User: My target is a glycosyl transferase family 3 N-terminal domain-containing protein from Cyanophyceae, and my binder is an antibody Fv.

Target: MQAQAALPQLSVEQIVERIFTSRKISRADQQWLMSAMLSKDSLSPEDQTLISRLFHSLQKGTIRAVD

Starting design: VH: EVQLVQSGAEVKKPGESLKISCKGSGYIWFKLIIAWVRQMPGKGLEWMGMILIFFNVARYSPSFQGQVTISADKSITTAYLQWSSLKASDTAMYYCARFPTTSGPYVDYWGQGTLVTVSS VL: DIVMTQTPLSSPVTLGQPASISCRSSQSLVNLKGTNFLSWLQQRPGQPPRLLIYKASNRFSGVPDRFSGSGAGTDFTLKISRVEAEDVGVYYCMQTYEEPYTFGGGTKVEIK

Folding the sequences together gives this model.
Amino acid sequence: MQAQAALPQLSVEQIVERIFTSRKISRADQQWLMSAMLSKDSLSPEDQTLISRLFHSLQKGTIRAVD
Amino acid sequence: EVQLVQSGAEVKKPGESLKISCKGSGYIWFKLIIAWVRQMPGKGLEWMGMILIFFNVARYSPSFQGQVTISADKSITTAYLQWSSLKASDTAMYYCARFPTTSGPYVDYWGQGTLVTVSS
Amino acid sequence: DIVMTQTPLSSPVTLGQPASISCRSSQSLVNLKGTNFLSWLQQRPGQPPRLLIYKASNRFSGVPDRFSGSGAGTDFTLKISRVEAEDVGVYYCMQTYEEPYTFGGGTKVEIK
């Protein structure tokens, strides 16, 4: 594993995309999302949109909560 | 318009259980983060913890971890603060307050408060 | 835990005169982008707290312009340019830089 130490921090986009792809949201994902929403830095408009889409999908039941 | 409406005042005895509520309205309910704040008689404010209502995911101040339970019912946009066994030292005013989800952490709107009196 | 220290504990003020309240934190409340996670709250007698100032200097909606916040890092000030009768109450600073979130001990503003 060459320059593995240069891997970027997980982003809102990466987490949300994985959840949409898998149609599953873990307890760790829920904790992570709460931390992002409470971040010292404001969420970007793009990230706000992604989170809103995620919540709408969760409300419709197209994504399942898992452990 | 954002409103946080809390349940009414409670008079209890030591050892009794209690669950008080904070219902939100006028906001996108699935993004609601609610904090609980204690104010002991004649004292200042203490942050107890907070909850993201949609996931029923709570965080606690270390001073209150294991002392209370913070929970939510997303179907009615309500957060709860619960004691399994009240003590006289739990006598206080309890406020709920909202964290807006997009501007970084601060509390903006406050509930009217719930007075809890615990006496022998 | 971040300790928040307010001074003075009590501020008796003549109507129409200014008031100034200081809040000092035991560690910096500023992030790398220069945002200070410090709020000012007002609690009128018998009422819940209400937000006056967030992020050190931003006036919340509906708050009169006689209230202003300043400061950065560890030292913050709330000013009331001309105190009115409705400004009587206890004022708190609150940090939301890191959990657990903490409040100052409060400053009572009263009319003398």
């Amino acid at each position: 594993m060459q320059a593995q130490a240069a891997l970027p921090q997980l982003s809102v986009e990466q987490i949300v995309e994985r959840i949409f792809t898998s149609r599953k949201i873990s307890r760790a994902d829920q904790q992570w999302l709460m931390s992002a929403m409470l971040s010292k830095d404001s969420l970007s408009p793009e990230d706000q949109t992604l989170i809103s889409r995620l919540f709408h999908s969760l409300q419709k039941g197209t994504i399942r909560a898992v452990d | 318009e954002v409103q946080l409406v809390q349940s009414g005042a409670e008079v209890k005895k030591p050892g009794e259980s209690l669950k008080i509520s904070c219902k939100g309205s006028g906001y996108i309910w699935f993004k609601l983060i609610i904090a609980w704040v204690r104010q002991m008689p004649g004292k200042g404010l203490e942050w107890m913890g907070m909850i993201l209502i949609f996931f029923n995911v709570a965080r606690y101040s270390p001073s209150f971890q294991g002392q209370v339970t913070i929970s939510a019912d997303k179907s009615i946009t309500t957060a709860y603060l619960q004691w399994s066994s009240l003590k006289a030292s739990d006598t206080a005013m309890y406020y709920c307050a909202r964290f807006p989800t997009t501007s970084g952490p601060y509390v903006d709107y406050w509930g009217q408060g719930t007075l809890v009196t615990v006496s022998s | 835990d971040i300790v928040m220290t307010q001074t003075p504990l009590s501020s008796p003020v003549t109507l129409g005169q200014p008031a100034s309240i200081s809040c000092r934190s035991s560690q910096s409340l500023v992030n790398l982008k220069g945002t200070n996670f410090l709020s000012w709250l007002q609690q009128r007698p018998g009422q819940p707290p209400r937000l006056l100032i967030y992020k050190a200097s931003n006036r919340f909606s509906g708050v009169p312009d006689r209230f202003s916040g300043s400061g950065a890092g560890t030292d913050f000030t709330l000013k009331i340019s001309r105190v009115e009768a409705e400004d009587v109450g206890v004022y708190y600073c609150m940090q939301t830089y890191e959990e657990p979130y903490t409040f100052g001990g409060g400053t009572k503003v009263e009319i003398k």

How does the antibody sit?

Reply: The complexes are computer models, so every structure and binding outcome here is predicted rather than measured. H: and L: mark the antibody's heavy and light chains, each numbered sequentially; unprefixed residues are the target's.

In CDR-H2, H:Phe55 nestles among target Ile25, Gln30, Leu33, Phe55 and Leu58. H:Ile33, H:Met50, H:Leu52 and H:Phe99 cover a hydrophobic helical patch formed by Met34, Met37 and Leu38. The light chain meets a target loop at Lys40 and Asp41.

User: What does H:W29D/H:K31N/H:I33V do?

Reply: Predicted affinity is about the same, so the start remains the working design. In CDR-H1, H:Trp29 originally lies against Gln59, H:Lys31 hydrogen-bonds to Ser52, and H:Ile33 touches Leu38. The smaller replacements cannot be placed reliably, so contacts do not explain the tolerance.

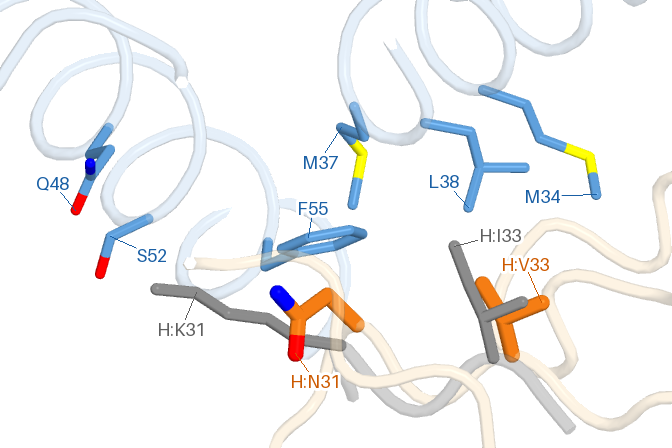
H:K31N and H:I33V, with old side chains gray, new ones orange, and target residues including Leu38, Ser52 and Phe55 blue. Here and below, any dashes link polar atoms that lie close in one sampled model; the discussion ignores those that don't recur across predictions.

User: And H:L52Y/H:F55Y/L:Y97W?

Reply: This mutant is less likely to bind, by the model. In the working design, H:Leu52 covers Met34 and Met37, H:Phe55 occupies a largely nonpolar site, and L:Tyr97 holds Lys40. The new geometry is uncertain, but added bulk or buried hydroxyls may fit poorly.

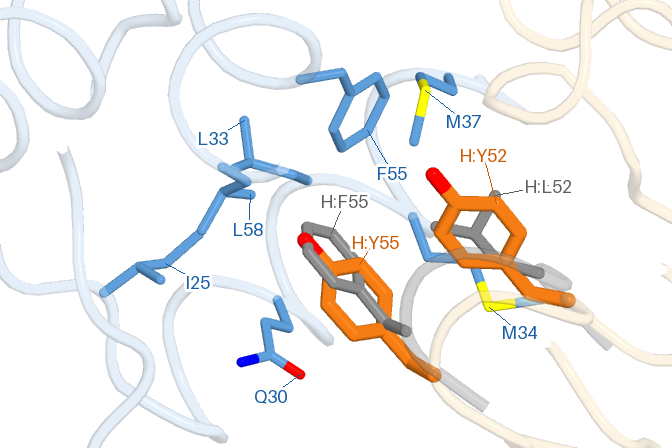
H:L52Y and H:F55Y near target Ile25, Leu33, Met34 and Met37.

User: What about H:F30L/L:N31S/L:L32S?

Reply: Predicted affinity increases, and this becomes the working design. H:Leu30 keeps the old ring's contact with target Phe55 and also reaches Gln59. In CDR-L1, L:Ser31 preserves the hydrogen bond to Asp41, which L:Ser32 now grazes where leucine had no steady partner. Small polar residues plausibly suit this charged loop, though no change is isolated.

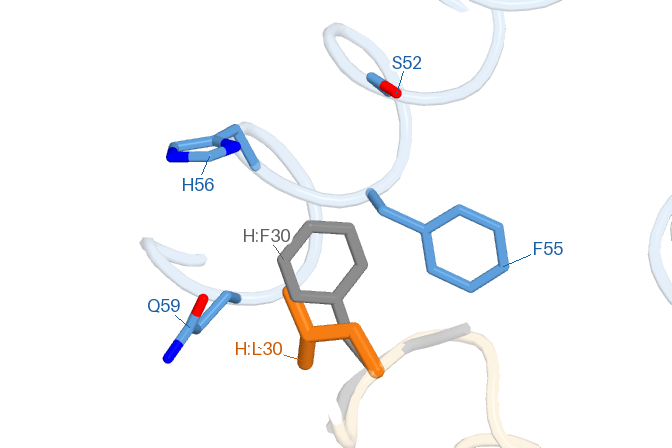
H:F30L beside target Ser52, Phe55, His56 and Gln59.

User: How does H:W29Y/H:F55Y/L:S31M fare?

Reply: It is expected to be a much weaker binder. No dependable arrangement emerges to compare with the old contacts. Methionine lacks the hydroxyl that L:Ser31 offers Asp41, and tyrosine again brings a polar tip to a position facing Ile25 and Leu33; either could contribute.

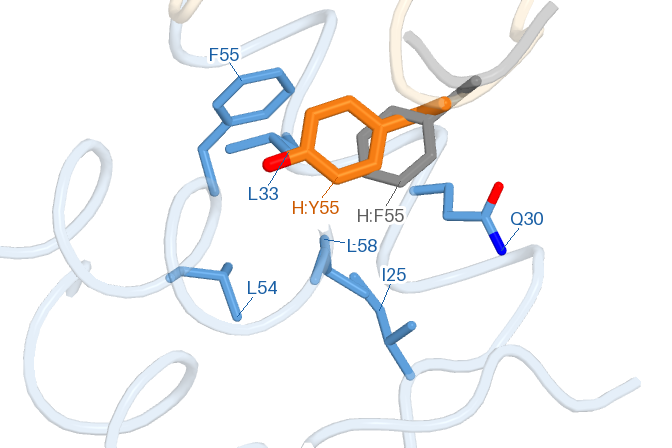
H:F55Y among target Ile25, Leu33, Phe55 and Leu58.

User: And H:M50I/H:F55H/L:Y97W?

Reply: Predicted affinity is far lower. H:Met50 normally lies across Met34 and Leu38, a surface that branched isoleucine may follow less easily, while histidine may be too polar to fill H:Phe55's role. Both are inferences, since the mutant's placement is unresolved.

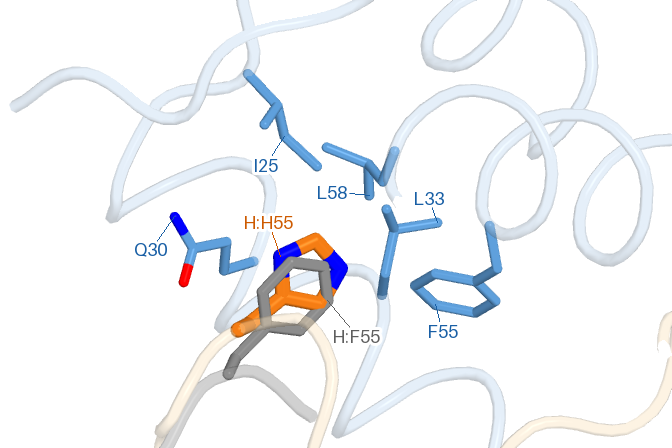
H:F55H with target Ile25, Gln30, Leu33, Phe55 and Leu58.

User: What happens with H:I33P/H:F55K?

Reply: The pair is predicted to be severely damaging. H:Ile33 rests on Met34 and Leu38 in the working design. The new contacts are unclear, but proline could distort the backbone there, and lysine would bring a charge toward the nonpolar site around Leu33.

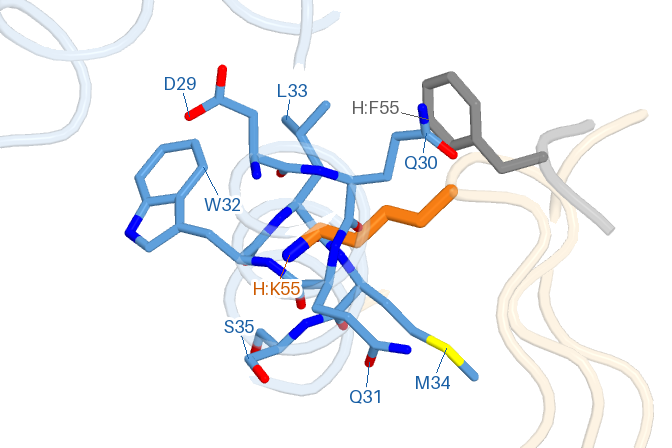
H:F55K, laid onto the working design's pose, beside target residues Asp29 through Ser35.

User: What about H:F54H/H:F99D/H:G104P?

Reply: Predicted affinity decreases. H:Phe54 ordinarily leans on target Phe55, Leu58 and Gln59, while in CDR-H3, H:Phe99 meets Leu38 and H:Gly104 skims Ser39 and Ser42. The model cannot settle the replacements' positions. Polar groups facing leucines, or a stiffened loop, could be responsible.

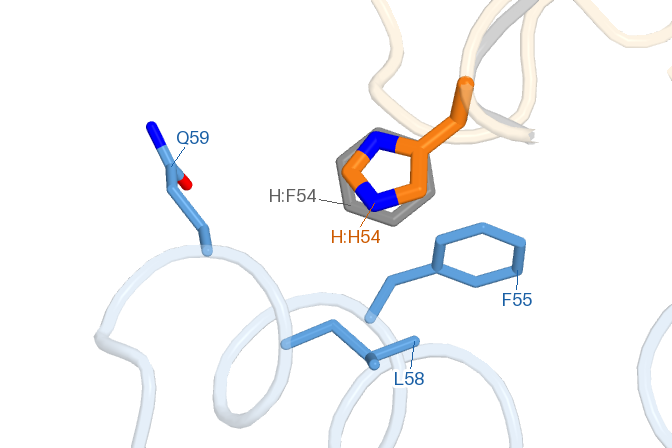
H:F54H next to target Phe55, Leu58 and Gln59.

User: And H:F99Y/H:S103H/L:Y97Q?

Reply: The model makes this mutant less likely to bind. Beforehand, H:Phe99 touches Leu38, H:Ser103 brushes Ser42, and L:Tyr97 in CDR-L3 lies along Lys40. Glutamine may cradle lysine's carbon chain less well than a ring does, though there is no trustworthy structure to show it.

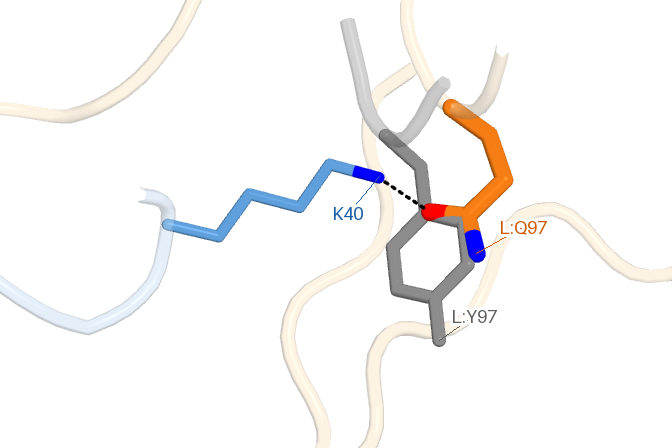
L:Y97Q beside target Lys40.

User: How does H:W29P/H:F55T/L:F37L fare?

Reply: It is expected to be a much stronger binder and becomes the working design. H:Pro29 gives up tryptophan's Gln59 contact, H:Thr55 only grazes Gln30 where the ring made broad contact, and L:Leu37 stays against Lys40. Elsewhere, H:Leu52 reaches target Phe55 and L:Thr35 gains a hydrogen bond to Asp41. The interface may settle differently, but these contacts do not readily explain so large a gain.

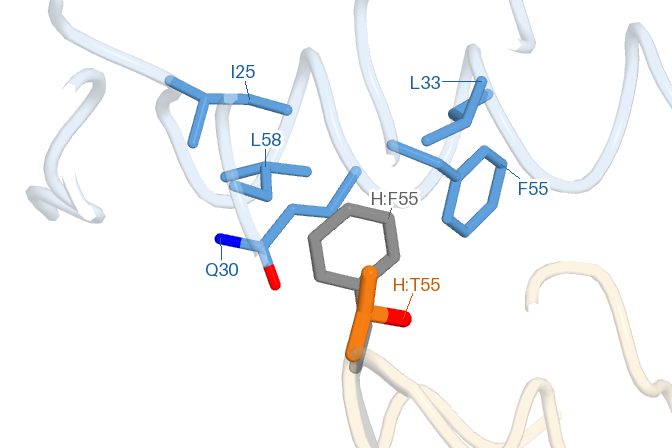
H:F55T near target Ile25, Gln30, Leu33, Phe55 and Leu58.

User: What does H:F99W/L:K33N/L:Y101I do?

Reply: Predicted affinity is lower. H:Trp99 still meets Leu38 and L:Asn33 adds a hydrogen bond to Asp41, while L:Ile101 loses tyrosine's faint touch on Leu38. H:Ile33 also leaves Met37, H:Met50 leaves Met34, and H:Arg59 loses its bond to Gln31. Those losses may outweigh the new contacts.

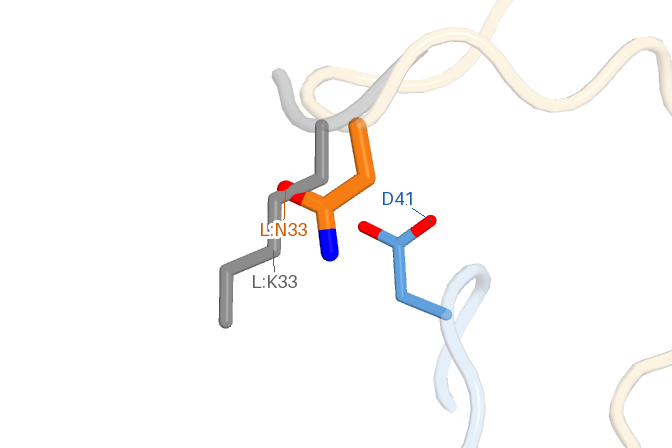
L:K33N beside target Asp41.

User: And H:V57A/L:E99P/L:Y101T?

Reply: These changes are predicted to be damaging. H:Val57 spans Gln30 and Gln31, whereas alanine reaches only Gln30. L:Thr101 falls short of Leu38, H:Ile33 loses Met34, and neither L:Glu99 nor its replacement steadily touches the target. Thinner packing is a plausible cause.

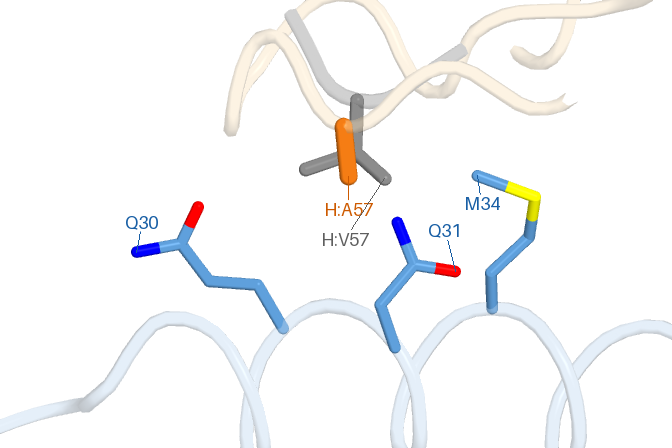
H:V57A near target Gln30, Gln31 and Met34.

User: What about H:T55F/L:S31N?

Reply: The pair is predicted to be tolerated, with no clear gain, so the working design stays. H:Phe55 refills its original site and adds a backbone hydrogen bond to Arg27. L:Asn31 bonds to the Lys40 backbone, where serine bonded to Asp41. Losses may offset the gains: H:Phe54 leaves Gln59, and the bonds from H:Arg59 to Gln31 and L:Thr35 to Asp41 disappear.

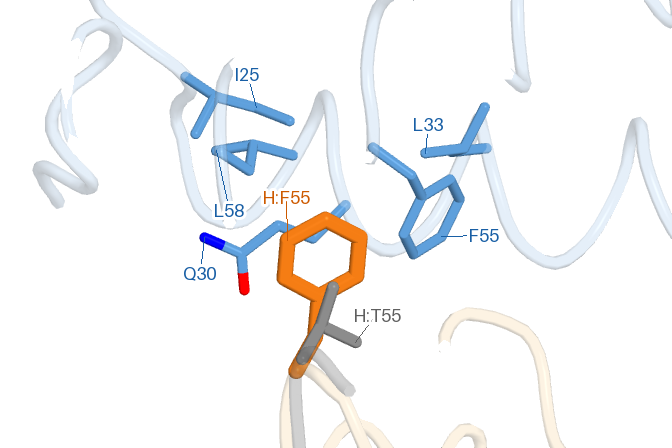
H:T55F among target Ile25, Gln30, Leu33, Phe55 and Leu58.

User: What happens with H:V57F/L:L37Q/L:Y97T?

Reply: Predicted affinity decreases sharply. Both light-chain positions lose their hold on Lys40. H:Phe57 adds Met34 to valine's contacts, but H:Ile33 and H:Leu52 lose that methionine, and H:Phe54 loses Leu58. The larger ring may displace its neighbors while the polar replacements leave Lys40 unsupported.

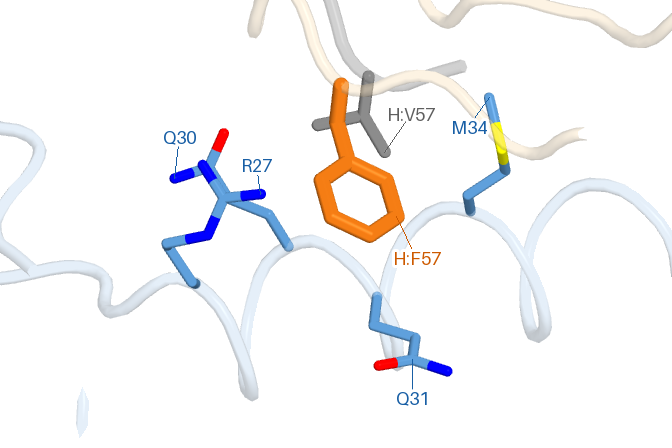
H:V57F near target Arg27, Gln30, Gln31 and Met34.

User: And H:T55F/H:P100N/L:S31N?

Reply: This combination is predicted to be advantageous and becomes the working design. H:Phe55 again fills the site threonine left open, and L:Asn31 bonds to the Lys40 backbone. Those two changes were neutral together, which points to H:P100N in this setting. Neither proline nor asparagine there steadily touches the target, but H:Thr102 gains a backbone hydrogen bond to Gln48, so removing proline may let CDR-H3 adjust. H:Asn56 also gains a backbone bond to Arg27.

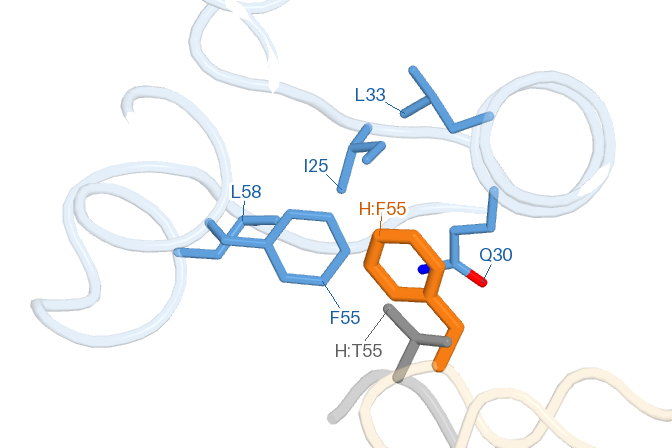
H:T55F with target Ile25, Gln30, Leu33, Phe55 and Leu58.

User: How does H:K31N/H:F99V fare?

Reply: Predicted affinity is higher, and both changes join the working design. H:Asn31 keeps contact with target Phe55 but drops lysine's contacts with Met37 and Ser52. H:Phe99 has no steady partner by this stage, whereas valine lightly touches Leu38, which H:Arg59 now also reaches. A smaller residue may ease packing there, though the two changes cannot be separated.

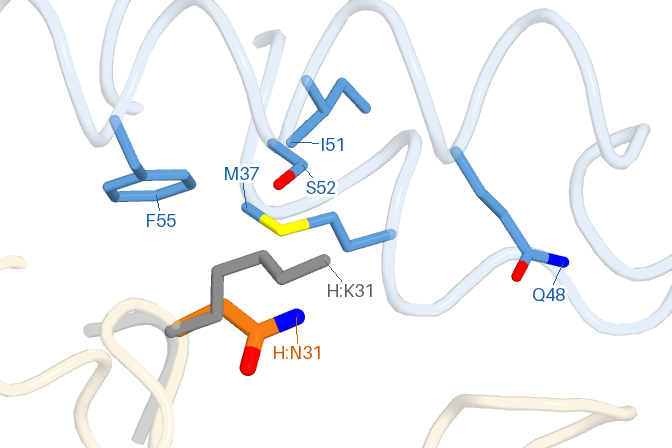
H:K31N near target Met37, Gln48, Ser52 and Phe55.

User: Which design is best overall?

Reply: That mutant, whose predicted affinity is far higher than the start's and whose interface is modeled with confidence. It carries H:W29P/H:F30L/H:K31N/H:F99V/H:P100N/L:L32S/L:F37L, with H:Phe55 and L:Asn31 restored.

Final design: VH: EVQLVQSGAEVKKPGESLKISCKGSGYIPLNLIIAWVRQMPGKGLEWMGMILIFFNVARYSPSFQGQVTISADKSITTAYLQWSSLKASDTAMYYCARVNTTSGPYVDYWGQGTLVTVSS VL: DIVMTQTPLSSPVTLGQPASISCRSSQSLVNSKGTNLLSWLQQRPGQPPRLLIYKASNRFSGVPDRFSGSGAGTDFTLKISRVEAEDVGVYYCMQTYEEPYTFGGGTKVEIK

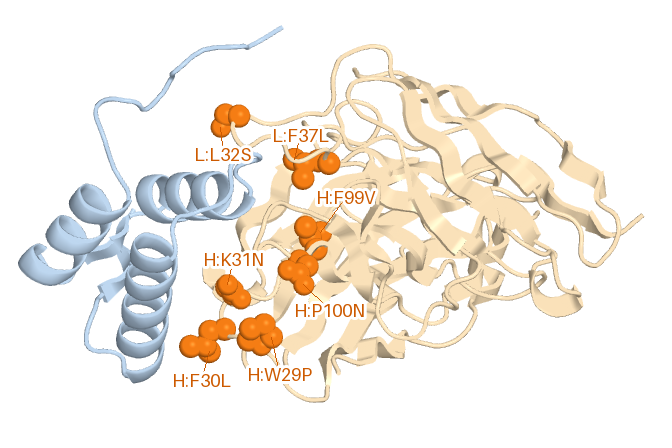
The final complex, with the target pale blue, the binder pale orange, and side chains that differ from the start as orange spheres.

User: What does this target want from a binder?

Reply: The predictions favor hydrophobic side chains against its helices. H:Leu30, H:Phe54 and H:Phe55 cover the region around target Phe55 and Leu58, while medium-sized H:Ile33, H:Met50, H:Leu52 and H:Val57 cover Met34 and Leu38, with H:Arg59 bonding to Ser35. At the target loop, they favor small hydrogen-bonding residues such as L:Asn31 and L:Ser32 near Asp41, and the nonpolar faces of L:Leu37 and L:Tyr97 along Lys40. In CDR-H3, the best prediction pairs compact H:Val99 with H:Asn100 in place of proline.

They disfavor mutants that replace H:Phe55 with tyrosine, histidine or lysine, although small threonine is accommodated. Mutants that replace L:Tyr97, shrink L:Tyr101, resize H:Val57, or put a larger or charged residue in place of H:Phe99 also have lower predicted affinity. Each of these changes comes with others, so the cautions apply most firmly to the combinations.